# Reading an antibody interface with a Finegoldia methyltransferase

An asparagine sits in a loop just beyond a helix of the target, the methylated-DNA--protein-cysteine methyltransferase from Finegoldia. The light chain of the starting antibody Fv gathers around it, while the heavy chain lies against the neighboring helices.

Target sequence: MRDIYKSKIGNILIESDGENITKCEFTDFFVEQGNDEIIEQCKRYLDDYFSGKITGQFDNILIDKSDYTTKILKLVCEIPYGMTATYTDIKEKYEEIFNVKTSARAVGRAIGSNDLMILVPCHRVIGKNNTLTGYKFGIEKKKYLLDLEKNNNLL

Starting design: VH: EVQLVQSGAEVKKPGSSVKVSCKASGGFFSLHVISWVRQAPGQGLEWMGGIYPGNRFINYAQKFQGRVTITADESTSTAYMELSSLRSEDTAVYYCARNHERSRSSYTASWGQGTLVTVSS VL: NFMLTQPHSVSESPGKTVTISCTRSSGNIAINYVYWYQQRPGSAPTTVIYRDDKRPSGVPDRFSGSIDSSSNSASLTISGLKTEDEADYYCQSAQLQNYQKVFGGGTKLTVL

Co-folded model of the target and the binder:
Amino acid sequence: MRDIYKSKIGNILIESDGENITKCEFTDFFVEQGNDEIIEQCKRYLDDYFSGKITGQFDNILIDKSDYTTKILKLVCEIPYGMTATYTDIKEKYEEIFNVKTSARAVGRAIGSNDLMILVPCHRVIGKNNTLTGYKFGIEKKKYLLDLEKNNNLL
Amino acid sequence: EVQLVQSGAEVKKPGSSVKVSCKASGGFFSLHVISWVRQAPGQGLEWMGGIYPGNRFINYAQKFQGRVTITADESTSTAYMELSSLRSEDTAVYYCARNHERSRSSYTASWGQGTLVTVSS
Amino acid sequence: NFMLTQPHSVSESPGKTVTISCTRSSGNIAINYVYWYQQRPGSAPTTVIYRDDKRPSGVPDRFSGSIDSSSNSASLTISGLKTEDEADYYCQSAQLQNYQKVFGGGTKLTVL
């Protein structure tokens, strides 16, 4: 099932397998609209998010990626609303957990492959010195999402 | 200063199971790996597996796959290791360990006191 | 699978320097982190080196770790040996696939 969510910064394609969201990404395309319970739940989550409510993790997602990429994206999910982490922070957490080596560049590629925008909050991963580097859909959208969260983080 | 306090020594019969607890105090429980390591009498250290409670990343040593279950209870800050189908060669001291990195220049590691498990008929 | 081979024992006099080797049988030692542990008789182990060459808080700077890619080995070096350094020492590394962790066989350090 597929549907379009209209946001202030663009249309978002939502795909579901009937149990989990499998895609959530900005799009310029029109799709034949379908609906199911999970898509409706995702739309309500996005309503809350874009209205400036502090949102937690959306549970019904499927990360269909390599083992490495899935582990990296799950660590990205741990970044709280209104907070950020660097690519090096994610690298070092991965290395602490698994005792194997990776690189900030490999972490960046894994994060850049994310198909579940907002639901897996890759926009919360930034470069050194708070620089906005790399976002699949443009730095302007990344800045908007970060500013939205910053302005509504009561802490 | 993270402290790991393990459950007491146990004597078990072959074919039974043992469940060792490891209670953590201090630090954020779900943000660090709890590892399980055993040492048979007069022998070296042997890795059994570990858990990262935040995302429930669990890894088991191949040797123990199918016999070991590692779990964590975030509400009590306690990790558990259960070893089933016990044999006499499972007689060992069982340790839990936790690494804590506060910054790139700061690292602490804590080991539990060990739990002696004796498997005898 | 891989193995980490350590000498069974080493000895050296107080004030001197000792190096304990840890040779990896297969795969590249430099791709995975090496950890070093100290265990005194009757005690739980403690971590003395993490991530190849870094010291946890409270570990003296006379303990150092290094990696030699050409011999596919890691080394623990203890300078200015003290009698309290007498212990068993274990290296540990990981396998990139499946994230298996393996300890070396251990080295008994005697300070004479």
């Amino acid at each position: 099932m597929r549907d379009i969510y209209k946001s202030k910064i663009g249309n978002i394609l939502i795909e579901s397998d009937g149990e989990n969201i499998t895609k959530c990404e900005f799009t310029d395309f029109f799709v034949e609209q379908g609906n199911d319970e999970i898509i409706e739940q995702c739309k309500r989550y996005l309503d809350d998010y874009f209205s400036g409510k502090i949102t937690g993790q959306f549970d019904n997602i499927l990360i269909d990626k390599s083992d490495y990429t899935t582990k990296i994206l799950k660590l990205v999910c741990e970044i709280p609303y209104g907070m950020t982490a660097t690519y090096t922070d994610i690298k070092e957490k991965y290395e602490e957990i698994f005792n194997v080596k990776t690189s900030a560049r490999a972490v960046g590629r894994a994060i850049g492959s994310n198909d579940l925008m907002i639901l897996v909050p890759c926009h919360r991963v930034i470069g050194k010195n708070n620089t906005l580097t790399g976002y699949k859909f443009g730095i302007e959208k990344k800045k908007y999402l970060l500013d939205l969260e910053k302005n509504n983080n009561l802490l | 200063e993270v402290q790991l306090v393990q459950s007491g020594a146990e004597v078990k019969k072959p074919g039974s199971s043992v469940k060792v607890s490891c209670k953590a105090s201090g630090g954020f429980f779900s943000l660090h790996v709890i590892s399980w390591v055993r040492q048979a009498p007069g022998q070296g250290l042997e890795w059994m597996g570990g858990i990262y409670p935040g995302n429930r990343f669990i890894n088991y040593a191949q040797k123990f796959q199918g016999r070991v279950t590692i779990t964590a209870d975030e509400s009590t800050s306690t990790a558990y290791m259960e070893l089933s189908s016990l044999r006499s060669e499972d007689t060992a001291v069982y340790y839990c360990a936790r690494n804590h990195e506060r910054s790139r220049s700061s690292y602490t590691a804590s080991w539990g006191q060990g739990t002696l498990v004796t498997v005898s008929s | 699978n891989f193995m980490l081979t350590q000498p069974h024992s080493v000895s050296e006099s107080p004030g001197k320097t000792v190096t304990i080797s840890c040779t990896r049988s297969s795969g590249n030692i430099a791709i995975n982190y090496v950890y070093w542990y100290q265990q005194r008789p009757g005690s739980a182990p403690t971590t003395v080196i993490y991530r190849d060459d870094k010291r946890p808080s409270g570990v003296p700077d006379r303990f150092s770790g290094s990696i030699d890619s050409s011999s596919n080995s890691a080394s623990l070096t203890i300078s200015g040996l003290k009698t309290e350094d007498e212990a068993d020492y274990y290296c540990q590394s990981a396998q990139l696939q499946n994230y298996q962790k393996v300890f070396g066989g251990g080295t008994k350090l005697t300070v004479l």

All structures and binding outcomes here are computed, and none has been tested by experiment. The prefixes H: and L: mark the binder's heavy and light chains, and unprefixed residues belong to the target. Numbering runs sequentially along each chain. Each step alters the working design, the best one so far.

## Step 1

Is any binding penalty predicted from L:D52->K/L:Y99->F? Yes, a large one.

L:D52 forms a salt bridge with K101, and L:Y99 hydrogen-bonds to D67 and Y94 while resting against K71, F98 and V100. The variant cannot be placed reliably. Lysine would face a like charge and phenylalanine lacks the bonding hydroxyl, so either replacement could be responsible.

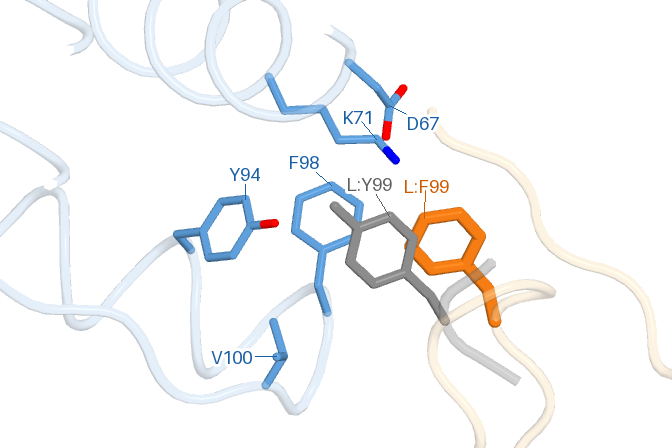
L:Y99->F beside D67, K71, Y94, F98 and V100, with the old side chain gray, the new one orange and target residues blue. The close-ups each come from a single predicted structure, whose polar contacts are dashed; the discussion ignores those that don't recur across predictions.

## Step 2

Evaluate H:L31->K: is the predicted binder better, worse or equivalent? Better.

Both residues hydrogen-bond to K93 through the backbone, but lysine adds a salt bridge with E78. That charge pairing probably explains the gain, and H:K31 joins the working design.

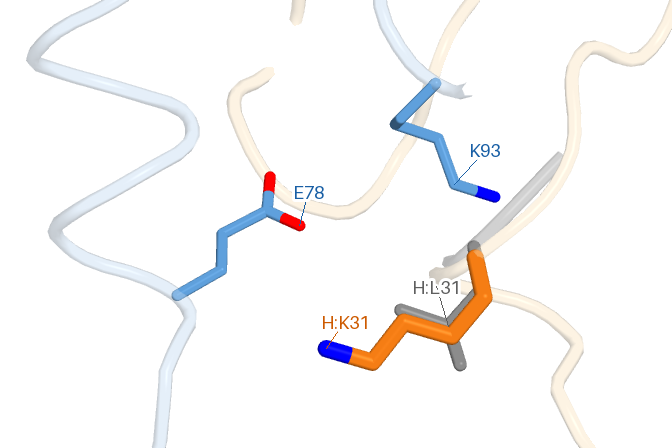
H:L31->K beside E78 and K93.

## Step 3

Is the L:Y33->Q variant expected to bind worse? Yes, far worse.

The tyrosine hydrogen-bonds to E95, lies against E95, N99, V100 and K101, and pairs its backbone with that of N99. No dependable pose emerges with glutamine, which can form hydrogen bonds but probably cannot replace the ring's broad surface.

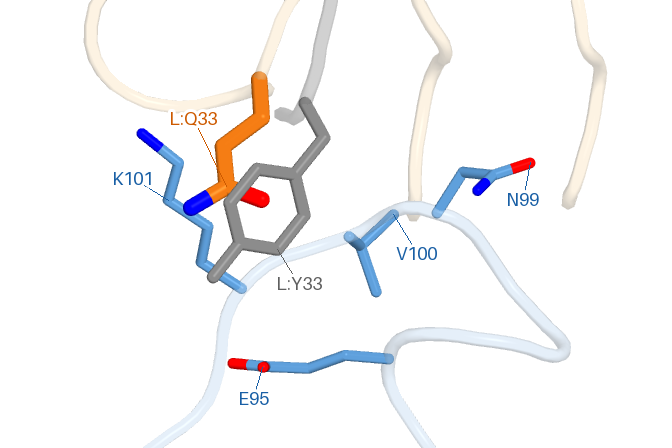
L:Y33->Q laid onto the earlier pose, with E95, N99, V100 and K101.

## Step 4

Is predicted binding increased, decreased or unchanged by H:G54->M/H:N55->Y/L:Y99->K? Sharply decreased.

H:G54 only grazes E78, H:N55 hydrogen-bonds to E78 and the K74 backbone, and L:Y99 bonds to D67 and Y94 beside K71 and F98. The variant's placement is uncertain. Added bulk in CDR-H2 or loss of the light-chain ring could each contribute.

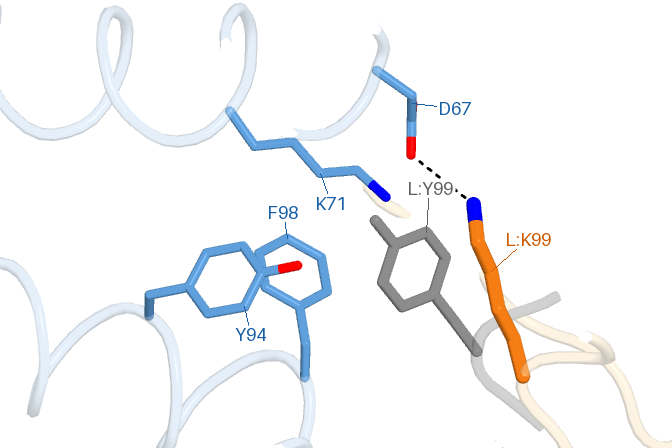
L:Y99->K beside D67, K71, Y94 and F98.

## Step 5

Does H:K31->N carry a predicted binding penalty? Yes, it does.

Asparagine keeps the backbone bond to K93 but gives up the E78 salt bridge. Elsewhere, H:N55 loses its packing against E78 and L:K101 its bond to the I97 backbone, although L:Y99 gains contact with V100. With leucine and asparagine both trailing lysine, a long, positive side chain appears to suit this position.

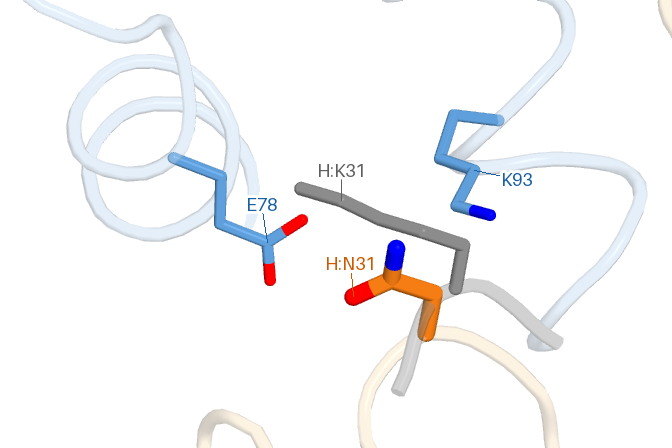
H:K31->N beside E78 and K93.

## Step 6

Does H:H100->S/L:I31->R make a better, worse or equivalent binder in the model? A better one.

H:S100 brushes E96 as the histidine does, and L:R31 keeps the backbone-to-backbone bond with K101. These contacts do not explain the gain or show which replacement matters. Both enter the working design.

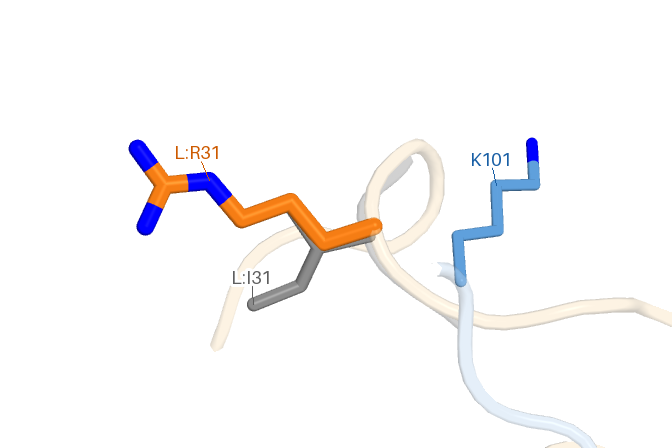
L:I31->R beside the target's K101.

## Step 7

Is the L:L96->S variant predicted to bind worse? No, about equally.

Serine still sits against V100, although L:Y33 loses its own contact there. A large hydrophobic side chain seems dispensable at this CDR-L3 position. The working design keeps leucine.

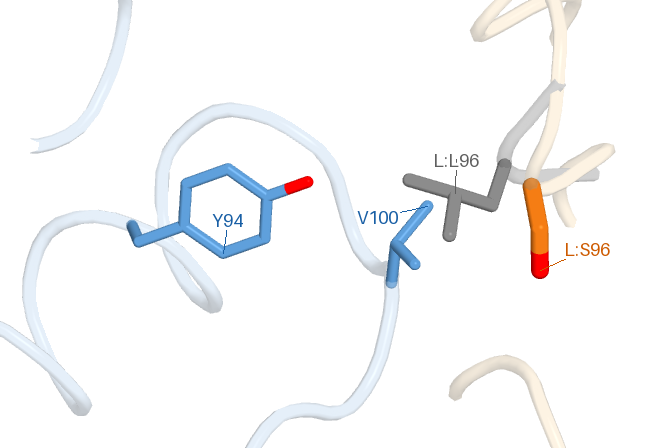
L:L96->S beside Y94 and V100.

## Step 8

Classify modeled binding after H:V33->M/H:Y52->E: increased, decreased or unchanged? Greatly decreased.

H:V33 touches I97, while H:Y52 nestles among L75, E78, K93 and I97 and hydrogen-bonds to E78. The variant has no trustworthy pose. Glutamate would remove the ring and bring negative charge near E78, though the larger methionine may also interfere.

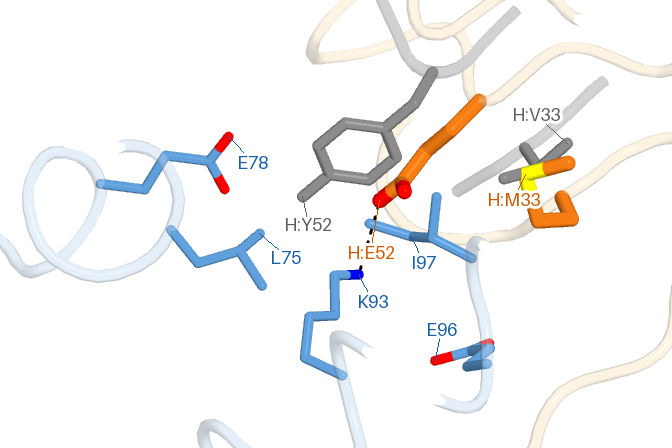
H:V33->M/H:Y52->E beside L75, E78, K93, E96 and I97.

## Step 9

Is any binding penalty expected from H:N55->W/L:Q92->H? Yes, a steep one.

Tryptophan retains the contacts with K74 and E78 and adds C77. L:H92 skims N99, where glutamine has no steady contact. Meanwhile, H:F57 loses L75 and I97, suggesting that the bulky tryptophan disturbs its neighbor, although a cost from histidine cannot be excluded.

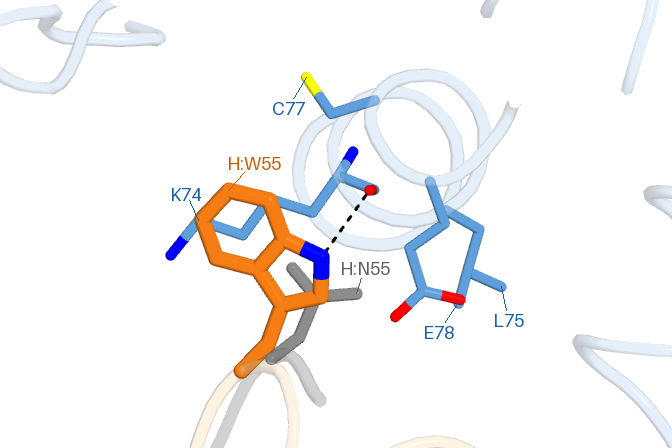
H:N55->W beside K74, L75, C77 and E78.

## Step 10

Evaluate H:V33->N/H:N59->Q: is predicted binding better, worse or equivalent? Equivalent.

Asparagine meets I97 as valine does. The longer H:Q59 turns a glancing touch on F98 into packing, and L:K101 also settles against F98. The added contact brings no clear benefit, so neither replacement is kept.

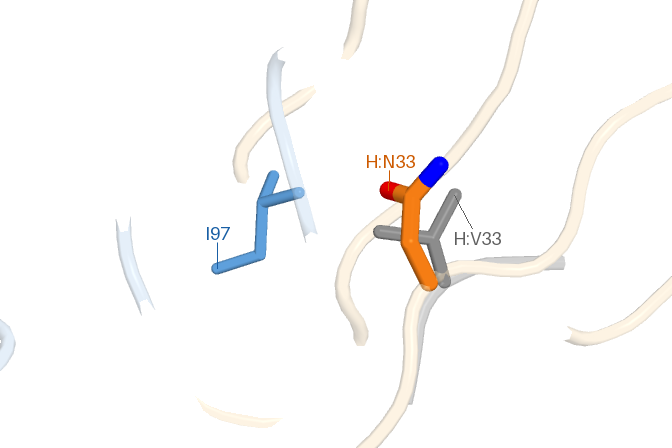
H:V33->N beside I97.

## Step 11

Is the H:G54->E/H:N55->R variant expected to bind worse? Yes, worse.

Arginine forms a salt bridge with E78 but lacks asparagine's hydrogen bond to the K74 backbone. H:E54 now presses against E78, which glycine scarcely reaches. Repulsion between the acids, the lost bond or the loss of glycine's flexibility may outweigh the new bridge.

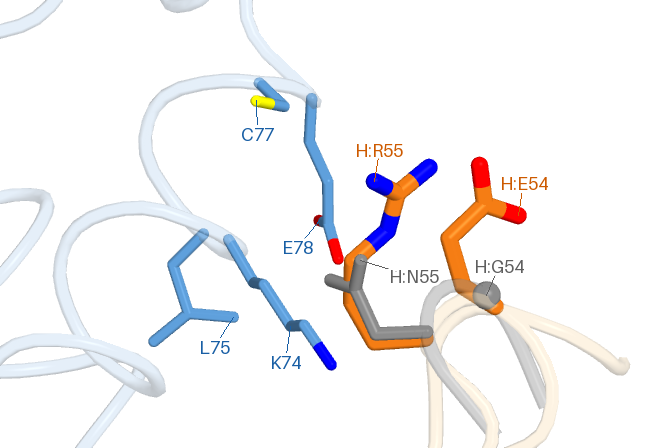
H:G54->E/H:N55->R beside K74, L75, C77 and E78.

## Step 12

Does H:Y52->R/L:R31->L/L:Y33->R leave predicted binding increased, decreased or unchanged? Decreased, by a wide margin.

These replacements remove one tyrosine from the L75 and I97 patch and another from beside E95. They also alter L:R31, whose backbone bonds to K101. No reliable complex results. Arginines might complement the nearby E78 and E95, but plausibly cannot reproduce the packing of the rings.

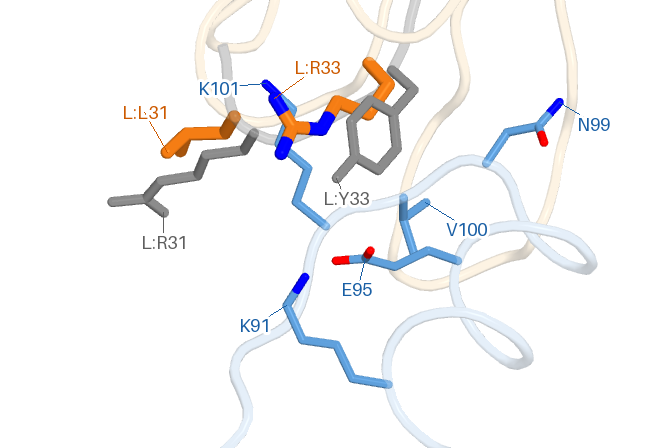
L:R31->L/L:Y33->R laid onto the earlier pose, with K91, E95, N99, V100 and K101.

## Step 13

Is there a computed binding penalty from H:H32->P/L:Y33->K? Yes, a severe one.

Proline cannot supply the hydrogen bond from H:H32 to E96 and may distort CDR-H1. Lysine lacks the ring that lies across E95 and the target's loop. The variant's pose is unresolved, but the outcome agrees with step 3, where L:Y33 alone is replaced.

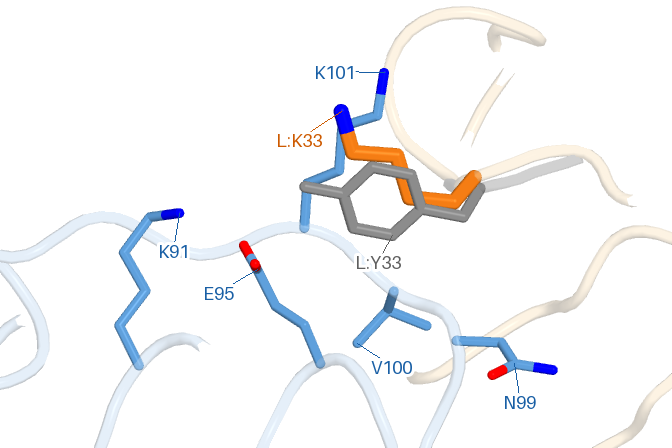
L:Y33->K laid onto the earlier pose, with K91, E95, N99, V100 and K101.

## Step 14

Evaluate H:N55->I/H:F57->Y/H:E101->L: is the modeled binder better, worse or equivalent? Better.

H:I55 gives up asparagine's hydrogen bonds but packs against L75 as well as K74 and E78. H:Y57 keeps I97 and F98 while leaving K71, K74 and L75. H:E101 lies against E96, whereas leucine merely brushes E92 and E96.

Elsewhere, H:R104 gains contact with T88 and L:N32 bonds to the N99 backbone. L:Y33 exchanges its backbone pairing with N99 for a different backbone hydrogen bond, H:H32 loses its bond to E96, and H:Y52 leaves L75.

Relief of acid-to-acid repulsion and isoleucine's hydrophobic packing are plausible causes, but no replacement is tested alone. All three enter the working design.

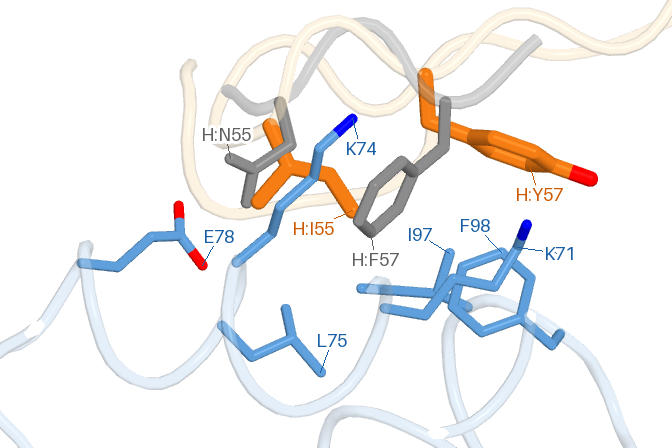
H:N55->I/H:F57->Y beside K71, K74, L75, E78, I97 and F98.

## Step 15

Is the H:Y52->D/L:N32->L variant predicted to bind worse? Yes, much worse.

Aspartate keeps I97 and forms a salt bridge with K93, but forfeits the tyrosine's bond and packing with E78. L:L32 touches V100 instead of bonding to the N99 backbone. H:I55 loses K74 and L:A94 loses N99, while L:Y33 returns to packing and backbone pairing with N99. The new bridge apparently cannot offset the combined losses.

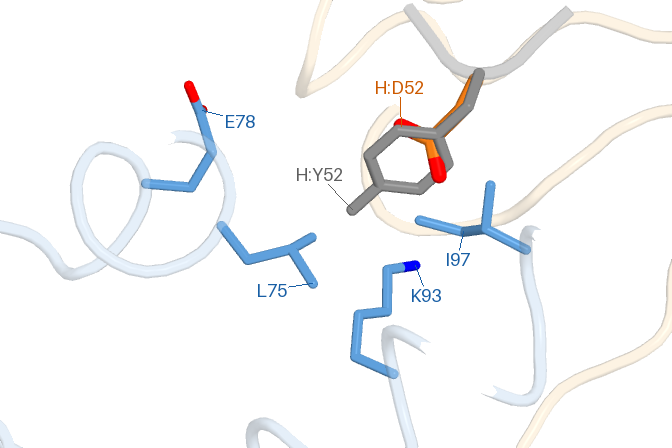
H:Y52->D beside L75, E78, K93 and I97.

## Step 16

Classify predicted binding after H:R104->D/L:Y33->E/L:K101->I: increased, decreased or unchanged? Strongly decreased.

H:R104 rests on T88 and forms a salt bridge with E92, L:Y33 bonds to E95, and L:K101 lightly touches I97, F98 and N99. The variant cannot be positioned with confidence. Both new acids would face target glutamates, making repulsion a likely contributor alongside the missing ring.

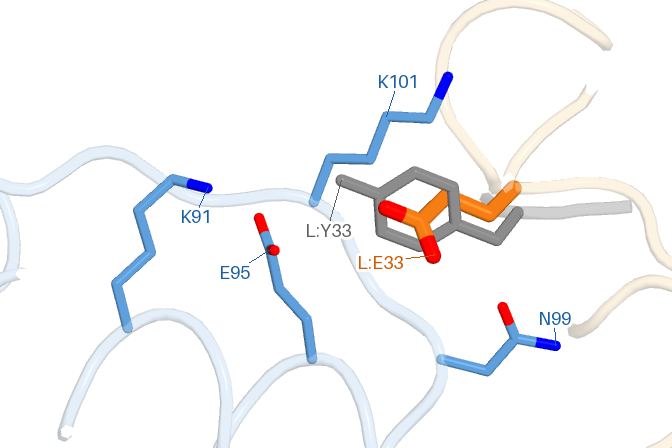
L:Y33->E laid onto the earlier pose, with K91, E95, N99 and K101.

## What the target wants

The best design overall comes from step 14 and carries H:L31->K/H:N55->I/H:F57->Y/H:H100->S/H:E101->L/L:I31->R. It is predicted to bind far better than the start, with a confidently modeled interface.

Final design: VH: EVQLVQSGAEVKKPGSSVKVSCKASGGFFSKHVISWVRQAPGQGLEWMGGIYPGIRYINYAQKFQGRVTITADESTSTAYMELSSLRSEDTAVYYCARNSLRSRSSYTASWGQGTLVTVSS VL: NFMLTQPHSVSESPGKTVTISCTRSSGNIARNYVYWYQQRPGSAPTTVIYRDDKRPSGVPDRFSGSIDSSSNSASLTISGLKTEDEADYYCQSAQLQNYQKVFGGGTKLTVL

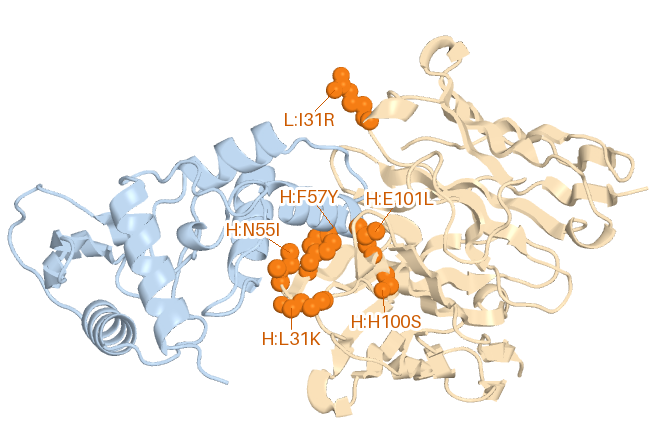
The whole final complex, with the target pale blue, the binder pale orange and side chains that differ from the start as orange spheres.

The predictions favor tyrosines at the main packing sites: L:Y33 against E95 and K101, H:Y52 against E78, K93 and I97, and L:Y99 against K71 and F98 with a bond to D67. Only L:Y33 is tested alone, so its case is firmest.

They also favor complementary charges, most clearly H:K31 opposite E78. The best model pairs H:R104 with E92, L:R51 with E95 and L:D52 with K101, while CDR-L1 holds N99 and K101 through backbone hydrogen bonds. Hydrophobic H:I55, aromatic H:Y57 and neutral H:L101 are favored as a group, as are H:S100 and L:R31.

The predictions argue against removing the main tyrosines, placing acids opposite E78, E92 or E95, and putting bulky residues at heavy-chain position 55, though most of this evidence comes from combined replacements. A new salt bridge looks most useful when the existing packing and hydrogen bonds survive alongside it.